The binder covers a mostly helical surface of an archaeal protein containing a TrmB transcription regulator N-terminal domain, from Nitrosopumilus sp. b3. Aliphatic and aromatic side chains alternate there with charged ones, and a loop borders one end.

Target sequence: MKILSPKREASEMREEILKKLKTFGLGDYESRVYFTLQVNGKTKAGMLWKEAGVPQSKIYYLLDALEMKGLVEQTQRNPREVRAKSFLRFANEYLTEKKILLREIDESIKENKYLLKGFRRRRVFS

Starting minibinder, 64 residues with two helices: MDLEYVLGFLNPQEAFNLVIEKIEELSKEGSEEAFKEIKKLFRKAKKYFREMVIYYELLKEASQ

Folding the sequences together gives this model.
Amino acid sequence: MKILSPKREASEMREEILKKLKTFGLGDYESRVYFTLQVNGKTKAGMLWKEAGVPQSKIYYLLDALEMKGLVEQTQRNPREVRAKSFLRFANEYLTEKKILLREIDESIKENKYLLKGFRRRRVFS
Amino acid sequence: MDLEYVLGFLNPQEAFNLVIEKIEELSKEGSEEAFKEIKKLFRKAKKYFREMVIYYELLKEASQ
Repeated sequence: MKILSPKREASEMREEILKKLKTFGLGDYESRVYFTLQVNGKTKAGMLWKEAGVPQSKIYYLLDALEMKGLVEQTQRNPREVRAKSFLRFANEYLTEKKILLREIDESIKENKYLLKGFRRRRVFS
Repeated sequence: MDLEYVLGFLNPQEAFNLVIEKIEELSKEGSEEAFKEIKKLFRKAKKYFREMVIYYELLKEASQ
């Protein structure tokens, strides 16, 4: 049986995926670019803005931001070609870094390190 | 602007980052008041982190 509205179902799935990407703090434009790369695979940067539905003037800044987040990688320099990296890897690396940070803060709290600085400063001003 | 009010508009990642930034600011003061506030903010940071972990686990299950 033929699916009567495959375009509508694809659009609904796209919106749900975009919402999930934004939950990890991606902007709207960043999410659109990343999703488009996930669907298309390796894509030339100059071709990407139109399909992703983002302003042409912003595409290179968006790709740079996504590369800094580890979500996009350059596969070719001239012409610039990029592909999406795994979102699960991005999320895992992000959470691992934050877990380490939380551990360091926890240890500093338990050792009263934040209080020691204030004790020294209060003596200077009193 | 009240921190609790601003946090209500943020997704968990944004909220986590803001709370960490406030902890770092307070860490420079060294007062007992700042230390008490750091402990409260740390509980919030752990809460937001757990929310992100839950979402990650759902994504991981969906990818199997």

All structures and effects on binding come from a computer model's assessment of the interface, not from measurement. Each variant is compared with the parent, the best design so far. Replaced residues belong to the binder, and the residues they contact belong to the target.

## Variant 1

Phe16, in helix 1, packs against Lys98 and Leu102, and Phe35, in helix 2, against Ile109, Asn112, Tyr114 and Leu115. Glu29 and Glu32 make little or no contact. What happens with leucine in place of Phe16, phenylalanine in place of Glu29, and methionine in place of both Glu32 and Phe35?

Prediction: The variant matches the parent in silico and is not kept. Leu16 loses Leu102 and Met35 loses Leu115, but binder Asn17 gains a hydrogen bond to Tyr94, perhaps compensating.

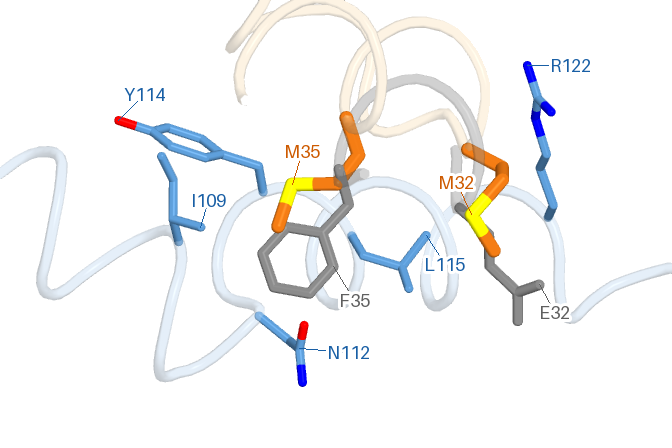
Methionines in place of Phe35 and Glu32 near target Ile109, Asn112, Tyr114 and Leu115, with old side chains gray, new ones orange and target residues blue. In every panel, a dashed line is a polar contact in that particular model; the description keeps to bonds found in a majority of the models.

## Variant 2

In helix 1, Gln13 rests on Phe24 and Tyr94, while Asn17 grazes Tyr94 and Lys98. How do methionine in place of Gln13 and glutamate in place of Asn17 fare?

Prediction: The pair outperforms the parent in silico and is carried forward. The binder shifts, and its N-terminal end packs onto the target. Met13 adds Phe90 to its aromatic neighbours, while Glu17 hydrogen-bonds to Tyr94 and forms a salt bridge with Lys98. Both hydrophobic packing and charge pairing may contribute.

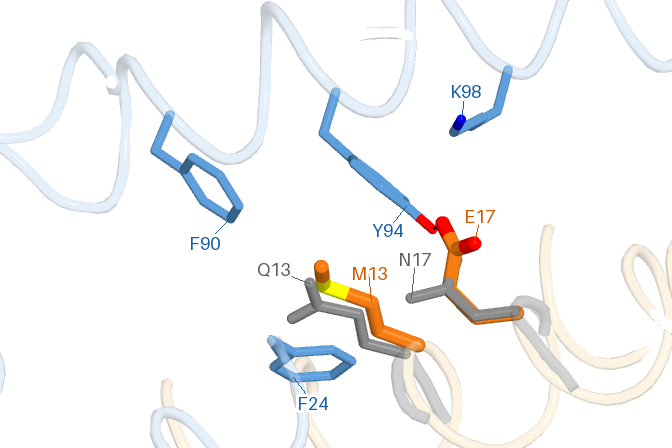
Methionine in place of Gln13 and glutamate in place of Asn17, with target Phe24, Phe90, Tyr94 and Lys98.

## Variant 3

Phe9, in helix 1, now sits against Phe87, Ala91, Tyr94 and Leu95, and Ser27 brushes Tyr114. What about tyrosine in place of Phe9 and asparagine in place of Ser27?

Prediction: This underperforms in silico. The binder moves, and neither new residue holds a contact. A hydroxyl may be hard to bury in that nonpolar patch, though the two effects are not separated.

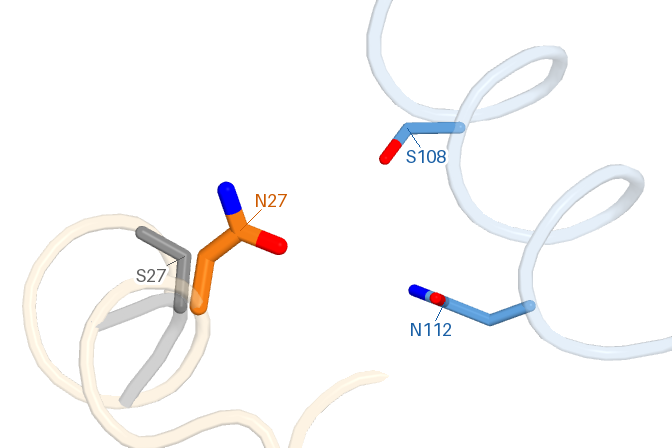
Asparagine in place of Ser27, with target Ser108 and Asn112.

## Variant 4

Glu32, early in helix 2, has no lasting contact. What does tyrosine in place of Glu32 do?

Prediction: In silico, it underperforms. Tyr32 finds no partner either, yet the binder shifts and its Leu3 and Val6 lose contacts. The local contacts do not explain why.

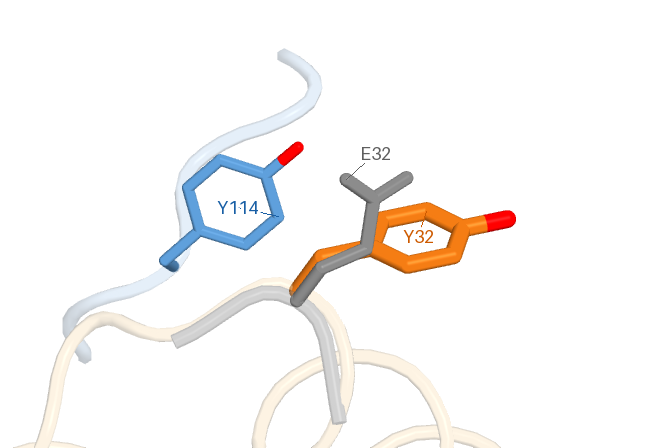
Tyrosine in place of Glu32, with target Tyr114.

## Variant 5

Leu3, in helix 1, touches Ala10, Met13 and Ile17, and Leu59, late in helix 2, touches Phe87. What follows from isoleucine in place of Leu3 and arginine in place of Leu59?

Prediction: The variant underperforms in silico. In a shifted pose, Ile3 loses its contacts and Arg59 trades Phe87 for Lys20. Lost hydrophobic packing at either site could be responsible.

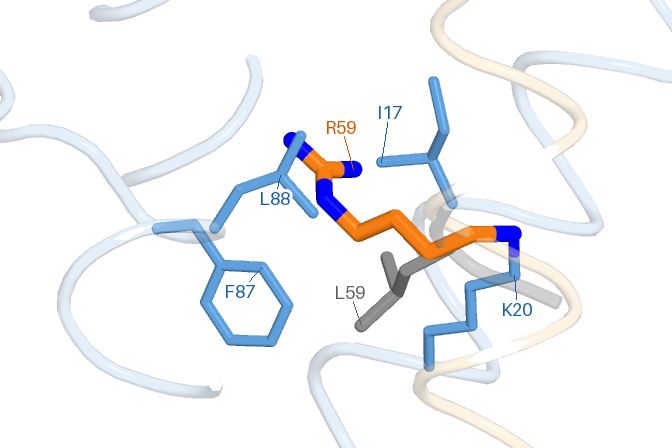
Arginine in place of Leu59, with target Ile17, Lys20, Phe87 and Leu88.

## Variant 6

Val6, in helix 1, meets Ile17 and Phe87. Phe49, midway along helix 2, lies on Leu95, Lys98, Lys99 and Leu102. What comes of tyrosine in place of Val6 and tryptophan in place of Phe49?

Prediction: These larger residues underperform in silico. Trp49 hydrogen-bonds to the Leu95 backbone, but the binder shifts and Tyr6 makes no steady contact. Tyrosine may be too bulky for valine's space.

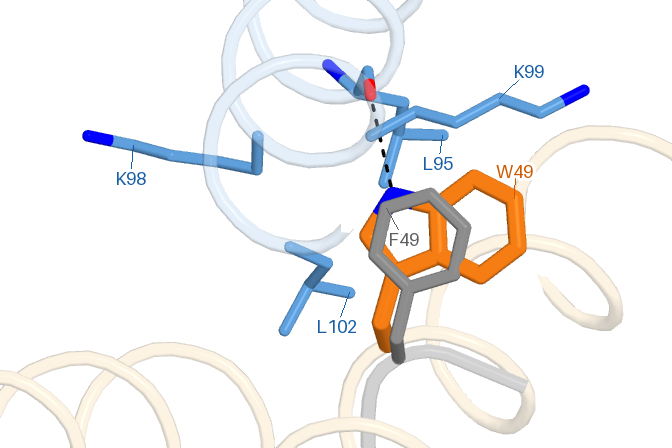
Tryptophan in place of Phe49, with target Leu95, Lys98, Lys99 and Leu102.

## Variant 7

In helix 1, Lys22 has no steady partner, while Glu24 forms salt bridges with Arg121 and Arg123. In helix 2, Phe49 sits as before and Ser63 skims Leu88. What of arginine in place of Lys22, tryptophan in place of Glu24, tyrosine in place of Phe49 and alanine in place of Ser63?

Prediction: The combination outperforms in silico and becomes the parent. Trp24 packs against Phe119 and Arg121 in the target's loop and hydrogen-bonds to the Phe119 backbone. Tyr49 keeps its packing and adds a hydrogen bond to the Leu95 backbone. Binder Met1 and Leu3 also gain contacts, while Arg22 and Ala63 touch little or nothing. Rings that both pack and hydrogen-bond plausibly help, but no replacement is isolated.

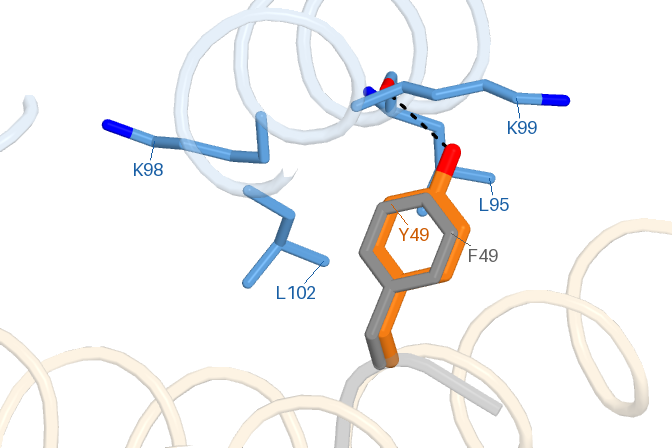
Tyrosine in place of Phe49, with target Leu95, Lys98, Lys99 and Leu102.

## Variant 8

In helix 2, Phe42 covers Leu102, Ile105, Asp106 and Ile109, and Lys60 leans on Leu88. How does the design respond to lysine in place of Phe42 and leucine in place of Lys60?

Prediction: It underperforms by a wide margin in silico. Lys42 pairs with Asp106 but loses Leu102, and Leu60 still touches Leu88. The binder shifts and loses N-terminal contacts. Either a charge among hydrophobic residues or the removal of Lys60 could be the cause.

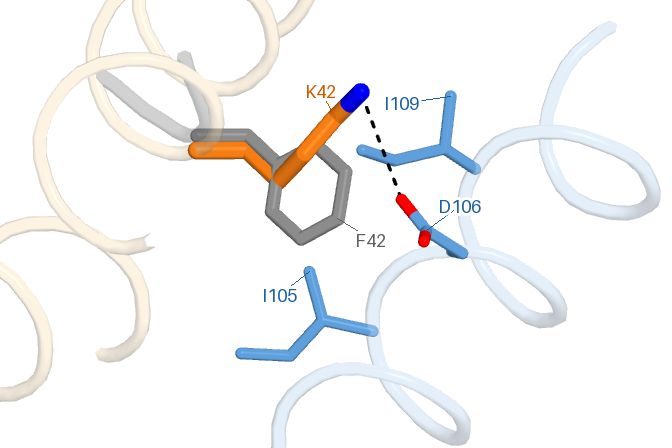
Lysine in place of Phe42, with target Ile105, Asp106 and Ile109.

## Variant 9

Phe9 occupies the patch around Phe87 and Tyr94, and Glu32 just reaches Tyr114. What happens with leucine in place of each?

Prediction: The variant underperforms heavily in silico. Leu32 packs on Tyr114, but Leu9 loses its contacts as the binder moves. Leucine may be too small to fill the ring's place.

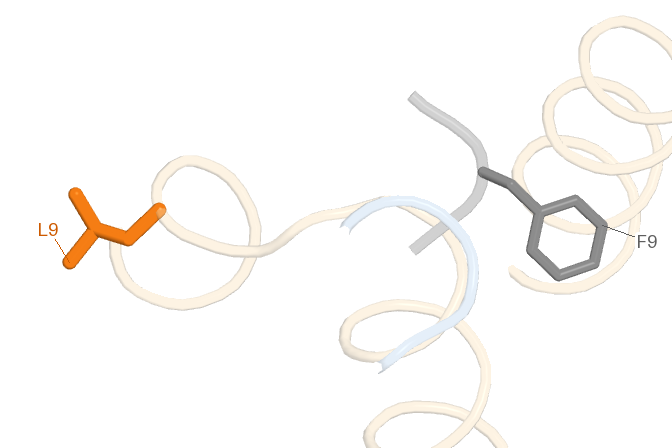
Leucine in place of Phe9, with no target residue close enough to draw.

## Variant 10

In helix 1, Phe16 packs on Lys98 and Leu102. Glu17 touches Tyr94 and Val124 and pairs with Lys98 and Arg121. What about aspartate in place of both?

Prediction: In silico, this underperforms badly. Both aspartates bond with Tyr94 and Lys98, but the binder shifts, and the contacts with Leu102, Val124 and Arg121 vanish. Short acidic side chains probably cannot supply the same packing and reach.

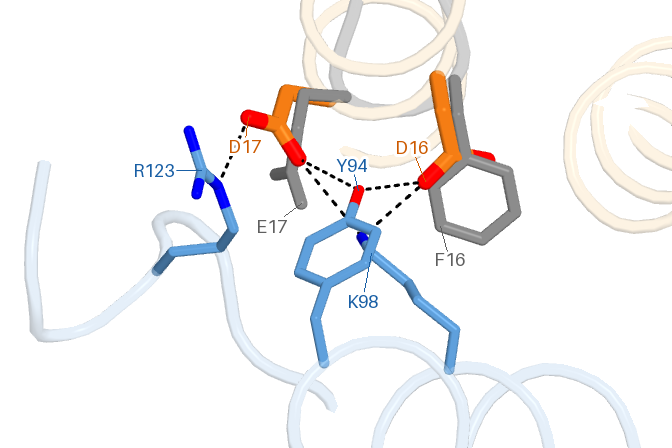
Aspartates in place of Phe16 and Glu17, with target Tyr94, Lys98 and Arg123.

## Variant 11

Phe9 sits as before, and nearby Glu14 touches Thr23 and Phe24 and pairs with Lys20. Gly30, in the connecting loop, grazes Tyr114, and Lys39, in helix 2, rests on Ile109. What results from leucine in place of Phe9, phenylalanine in place of Glu14, serine in place of Gly30 and arginine in place of Lys39?

Prediction: The set underperforms in silico. Leu9 retains only Phe87, Phe14 gives up the salt bridge, and Ser30 and Arg39 make only faint contact. Reduced packing and the lost charge pair are both plausible causes.

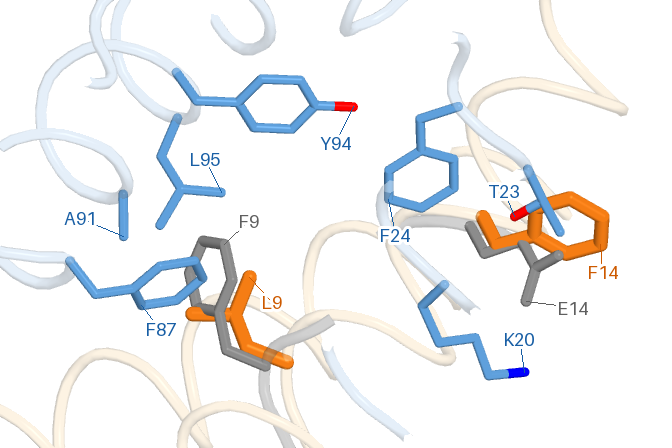
Leucine in place of Phe9 and phenylalanine in place of Glu14, with target Lys20, Phe24, Phe87 and Tyr94.

## Variant 12

Phe42 spans Leu102, Ile105, Asp106 and Ile109. How does histidine in place of Phe42 compare?

Prediction: It holds level in silico, and the parent stays. His42 hydrogen-bonds to the Leu102 backbone and keeps the other packing, while binder Lys46 now packs on Leu102. A polar ring seems acceptable here.

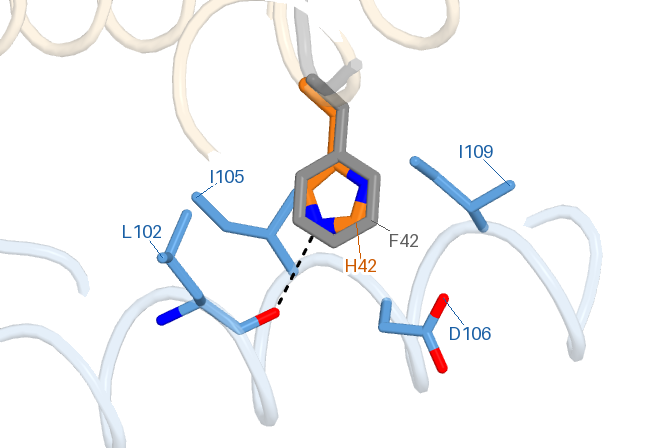
Histidine in place of Phe42, with target Leu102, Ile105, Asp106 and Ile109.

## Variant 13

Lys60, near the end of helix 2, lies against Leu88. What does serine in place of Lys60 do?

Prediction: This single replacement greatly underperforms in silico. Ser60 hardly reaches Leu88, and the binder shifts. Leucine kept that contact in variant 8, which also underperformed, so lysine's length or charge may matter. The contacts alone do not explain so large a loss.

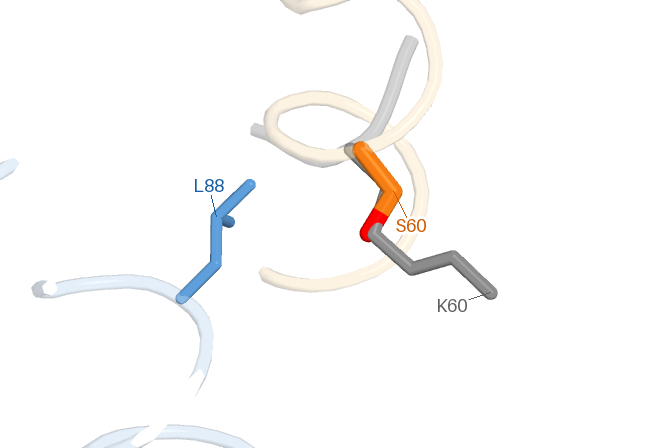
Serine in place of Lys60, with target Leu88.

## Variant 14

In helix 2, Tyr56 packs against Leu88, Ala91, Asn92 and Leu95, and Leu59 against Phe87. What follows from arginine in place of Tyr56 and phenylalanine in place of Leu59?

Prediction: The pair underperforms sharply in silico. In a shifted pose, Arg56 hydrogen-bonds to Asn92 but loses Leu88, while Phe59 reaches Lys20, Phe87 and Leu88. A flexible, charged chain may be a poor substitute for the ring, though Phe59 could also contribute.

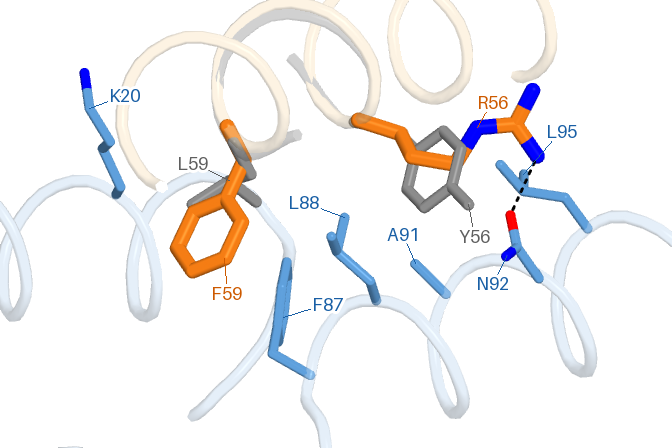
Arginine in place of Tyr56 and phenylalanine in place of Leu59, with target Phe87, Leu88, Asn92 and Leu95.

## Variant 15

Val19, in helix 1, makes no steady contact. What comes of threonine in place of Val19?

Prediction: It outperforms in silico and becomes the parent. Thr19 has no steady contact either, and binder Met1 merely trades target Phe35 for Val39. The contacts leave the gain unexplained.

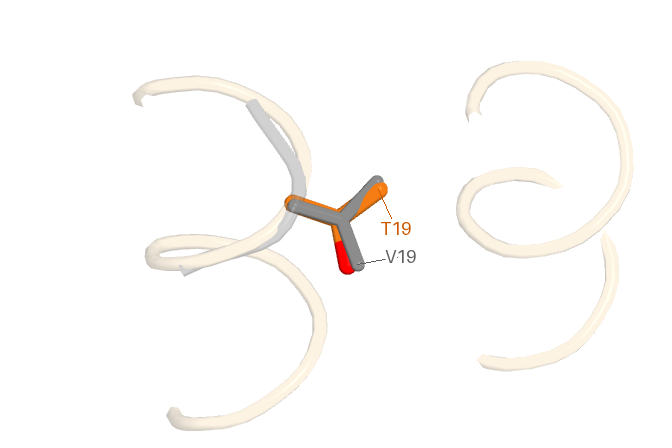
Threonine in place of Val19, with no target residue close enough to draw.

## Variant 16

Glu32 skims Tyr114, and Phe42 covers Leu102, Ile105, Asp106 and Ile109. How does leucine in place of each fare?

Prediction: The variant ties with the parent in silico and is set aside. Leu32 has no steady partner, and Leu42 keeps only Ile105 and Asp106. Binder Lys46 may compensate by packing on Leu102 and pairing with Asp106. This tolerance of Leu32 points toward Leu9 as the difficulty in variant 9.

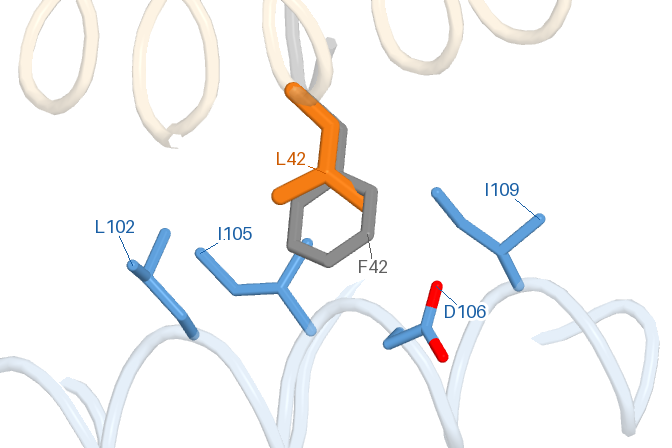
Leucine in place of Phe42, with target Leu102, Ile105, Asp106 and Ile109.

## Variant 17

Ser31, in the connecting loop, brushes Tyr114, and Ile38, in helix 2, touches Ile109. What about tyrosine in place of Ser31 and phenylalanine in place of Ile38?

Prediction: Together they underperform severely in silico. Tyr31 finds no partner. Phe38 adds Ile105 and Leu116, but the binder shifts and loses N-terminal contacts, possibly displaced by the added bulk.

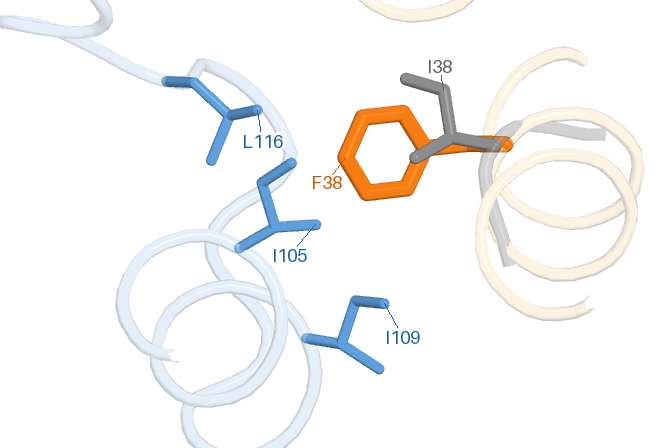
Phenylalanine in place of Ile38, with target Ile105, Ile109 and Leu116.

## Variant 18

Tyr56 lies across Leu88, Ala91 and Leu95 and hydrogen-bonds to Asn92. What happens with glutamate in place of Tyr56?

Prediction: In silico, the variant underperforms by far. Glu56 holds none of these contacts, and the binder moves. Together with variant 14, this suggests that the largely nonpolar site prefers the ring to either charge.

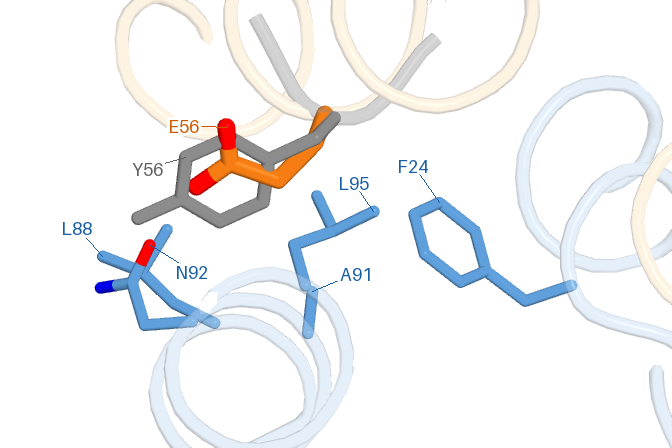
Glutamate in place of Tyr56, with target Leu88, Ala91, Asn92 and Leu95.

## Variant 19

Glu4, early in helix 1, touches target Met13 and sits near the like charge of Glu9. What does asparagine in place of Glu4 do?

Prediction: It performs on a par with the parent in silico and is not kept. Asn4 retains that packing and removes the like-charge pairing, which apparently costs little.

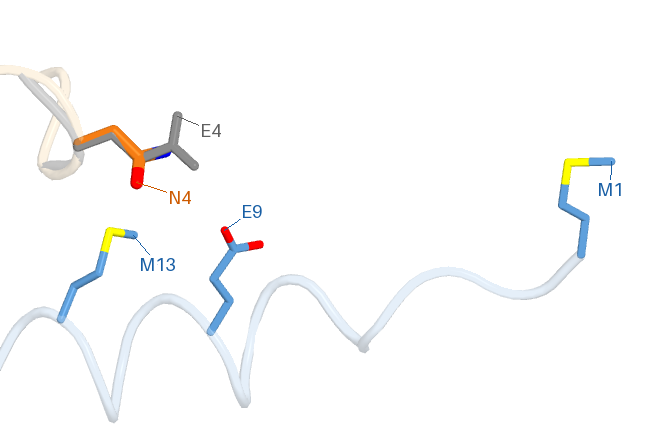
Asparagine in place of Glu4, with target Met1, Glu9 and Met13.

## The resulting design

Variant 15 is the best overall, carrying the replacements from variants 2 and 7 along with Thr19. It far outperforms the starting design in silico, and its interface is modelled with confidence.

Final sequence: MDLEYVLGFLNPMEAFELTIERIWELSKEGSEEAFKEIKKLFRKAKKYYREMVIYYELLKEAAQ

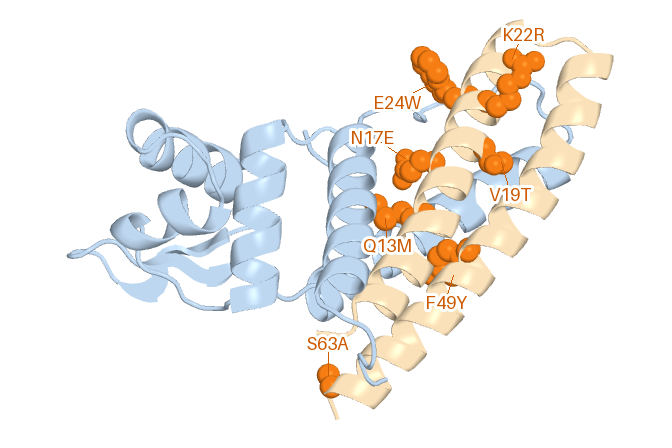
The final complex, with the target pale blue, the binder pale orange and side chains that differ from the start as orange spheres.

## What does this target want from a binder?

The predictions favor hydrophobic packing along both binder helices. In helix 1, that means Phe9 against target Phe87, Ala91, Tyr94 and Leu95, and Met13 among target Phe24, Phe90 and Tyr94. Binder Leu3 and Val6 sit on target Ile17, and their packing often slips in underperforming variants. Glutamates at binder positions 14 and 17 pair with target Lys20 and Lys98.

They also favor aromatic residues that can hydrogen-bond: binder Trp24 at the target's Phe119 loop, Tyr49 at Leu95 and Tyr56 at Asn92. The clearest evidence, from single replacements, supports keeping Tyr56 and Lys60 beside target Leu88 and using threonine at position 19. Binder position 42 is more forgiving, accepting histidine or leucine.

The models disfavor a charge at binder position 56, serine at 60 and tyrosine at 32. Less certainly, since other replacements accompany them, they disfavor leucine or tyrosine at 9, aspartates at 16 and 17, and extra bulk at 6 or 38. A new local contact is a poor guide to predicted binding when the binder shifts and loses packing elsewhere.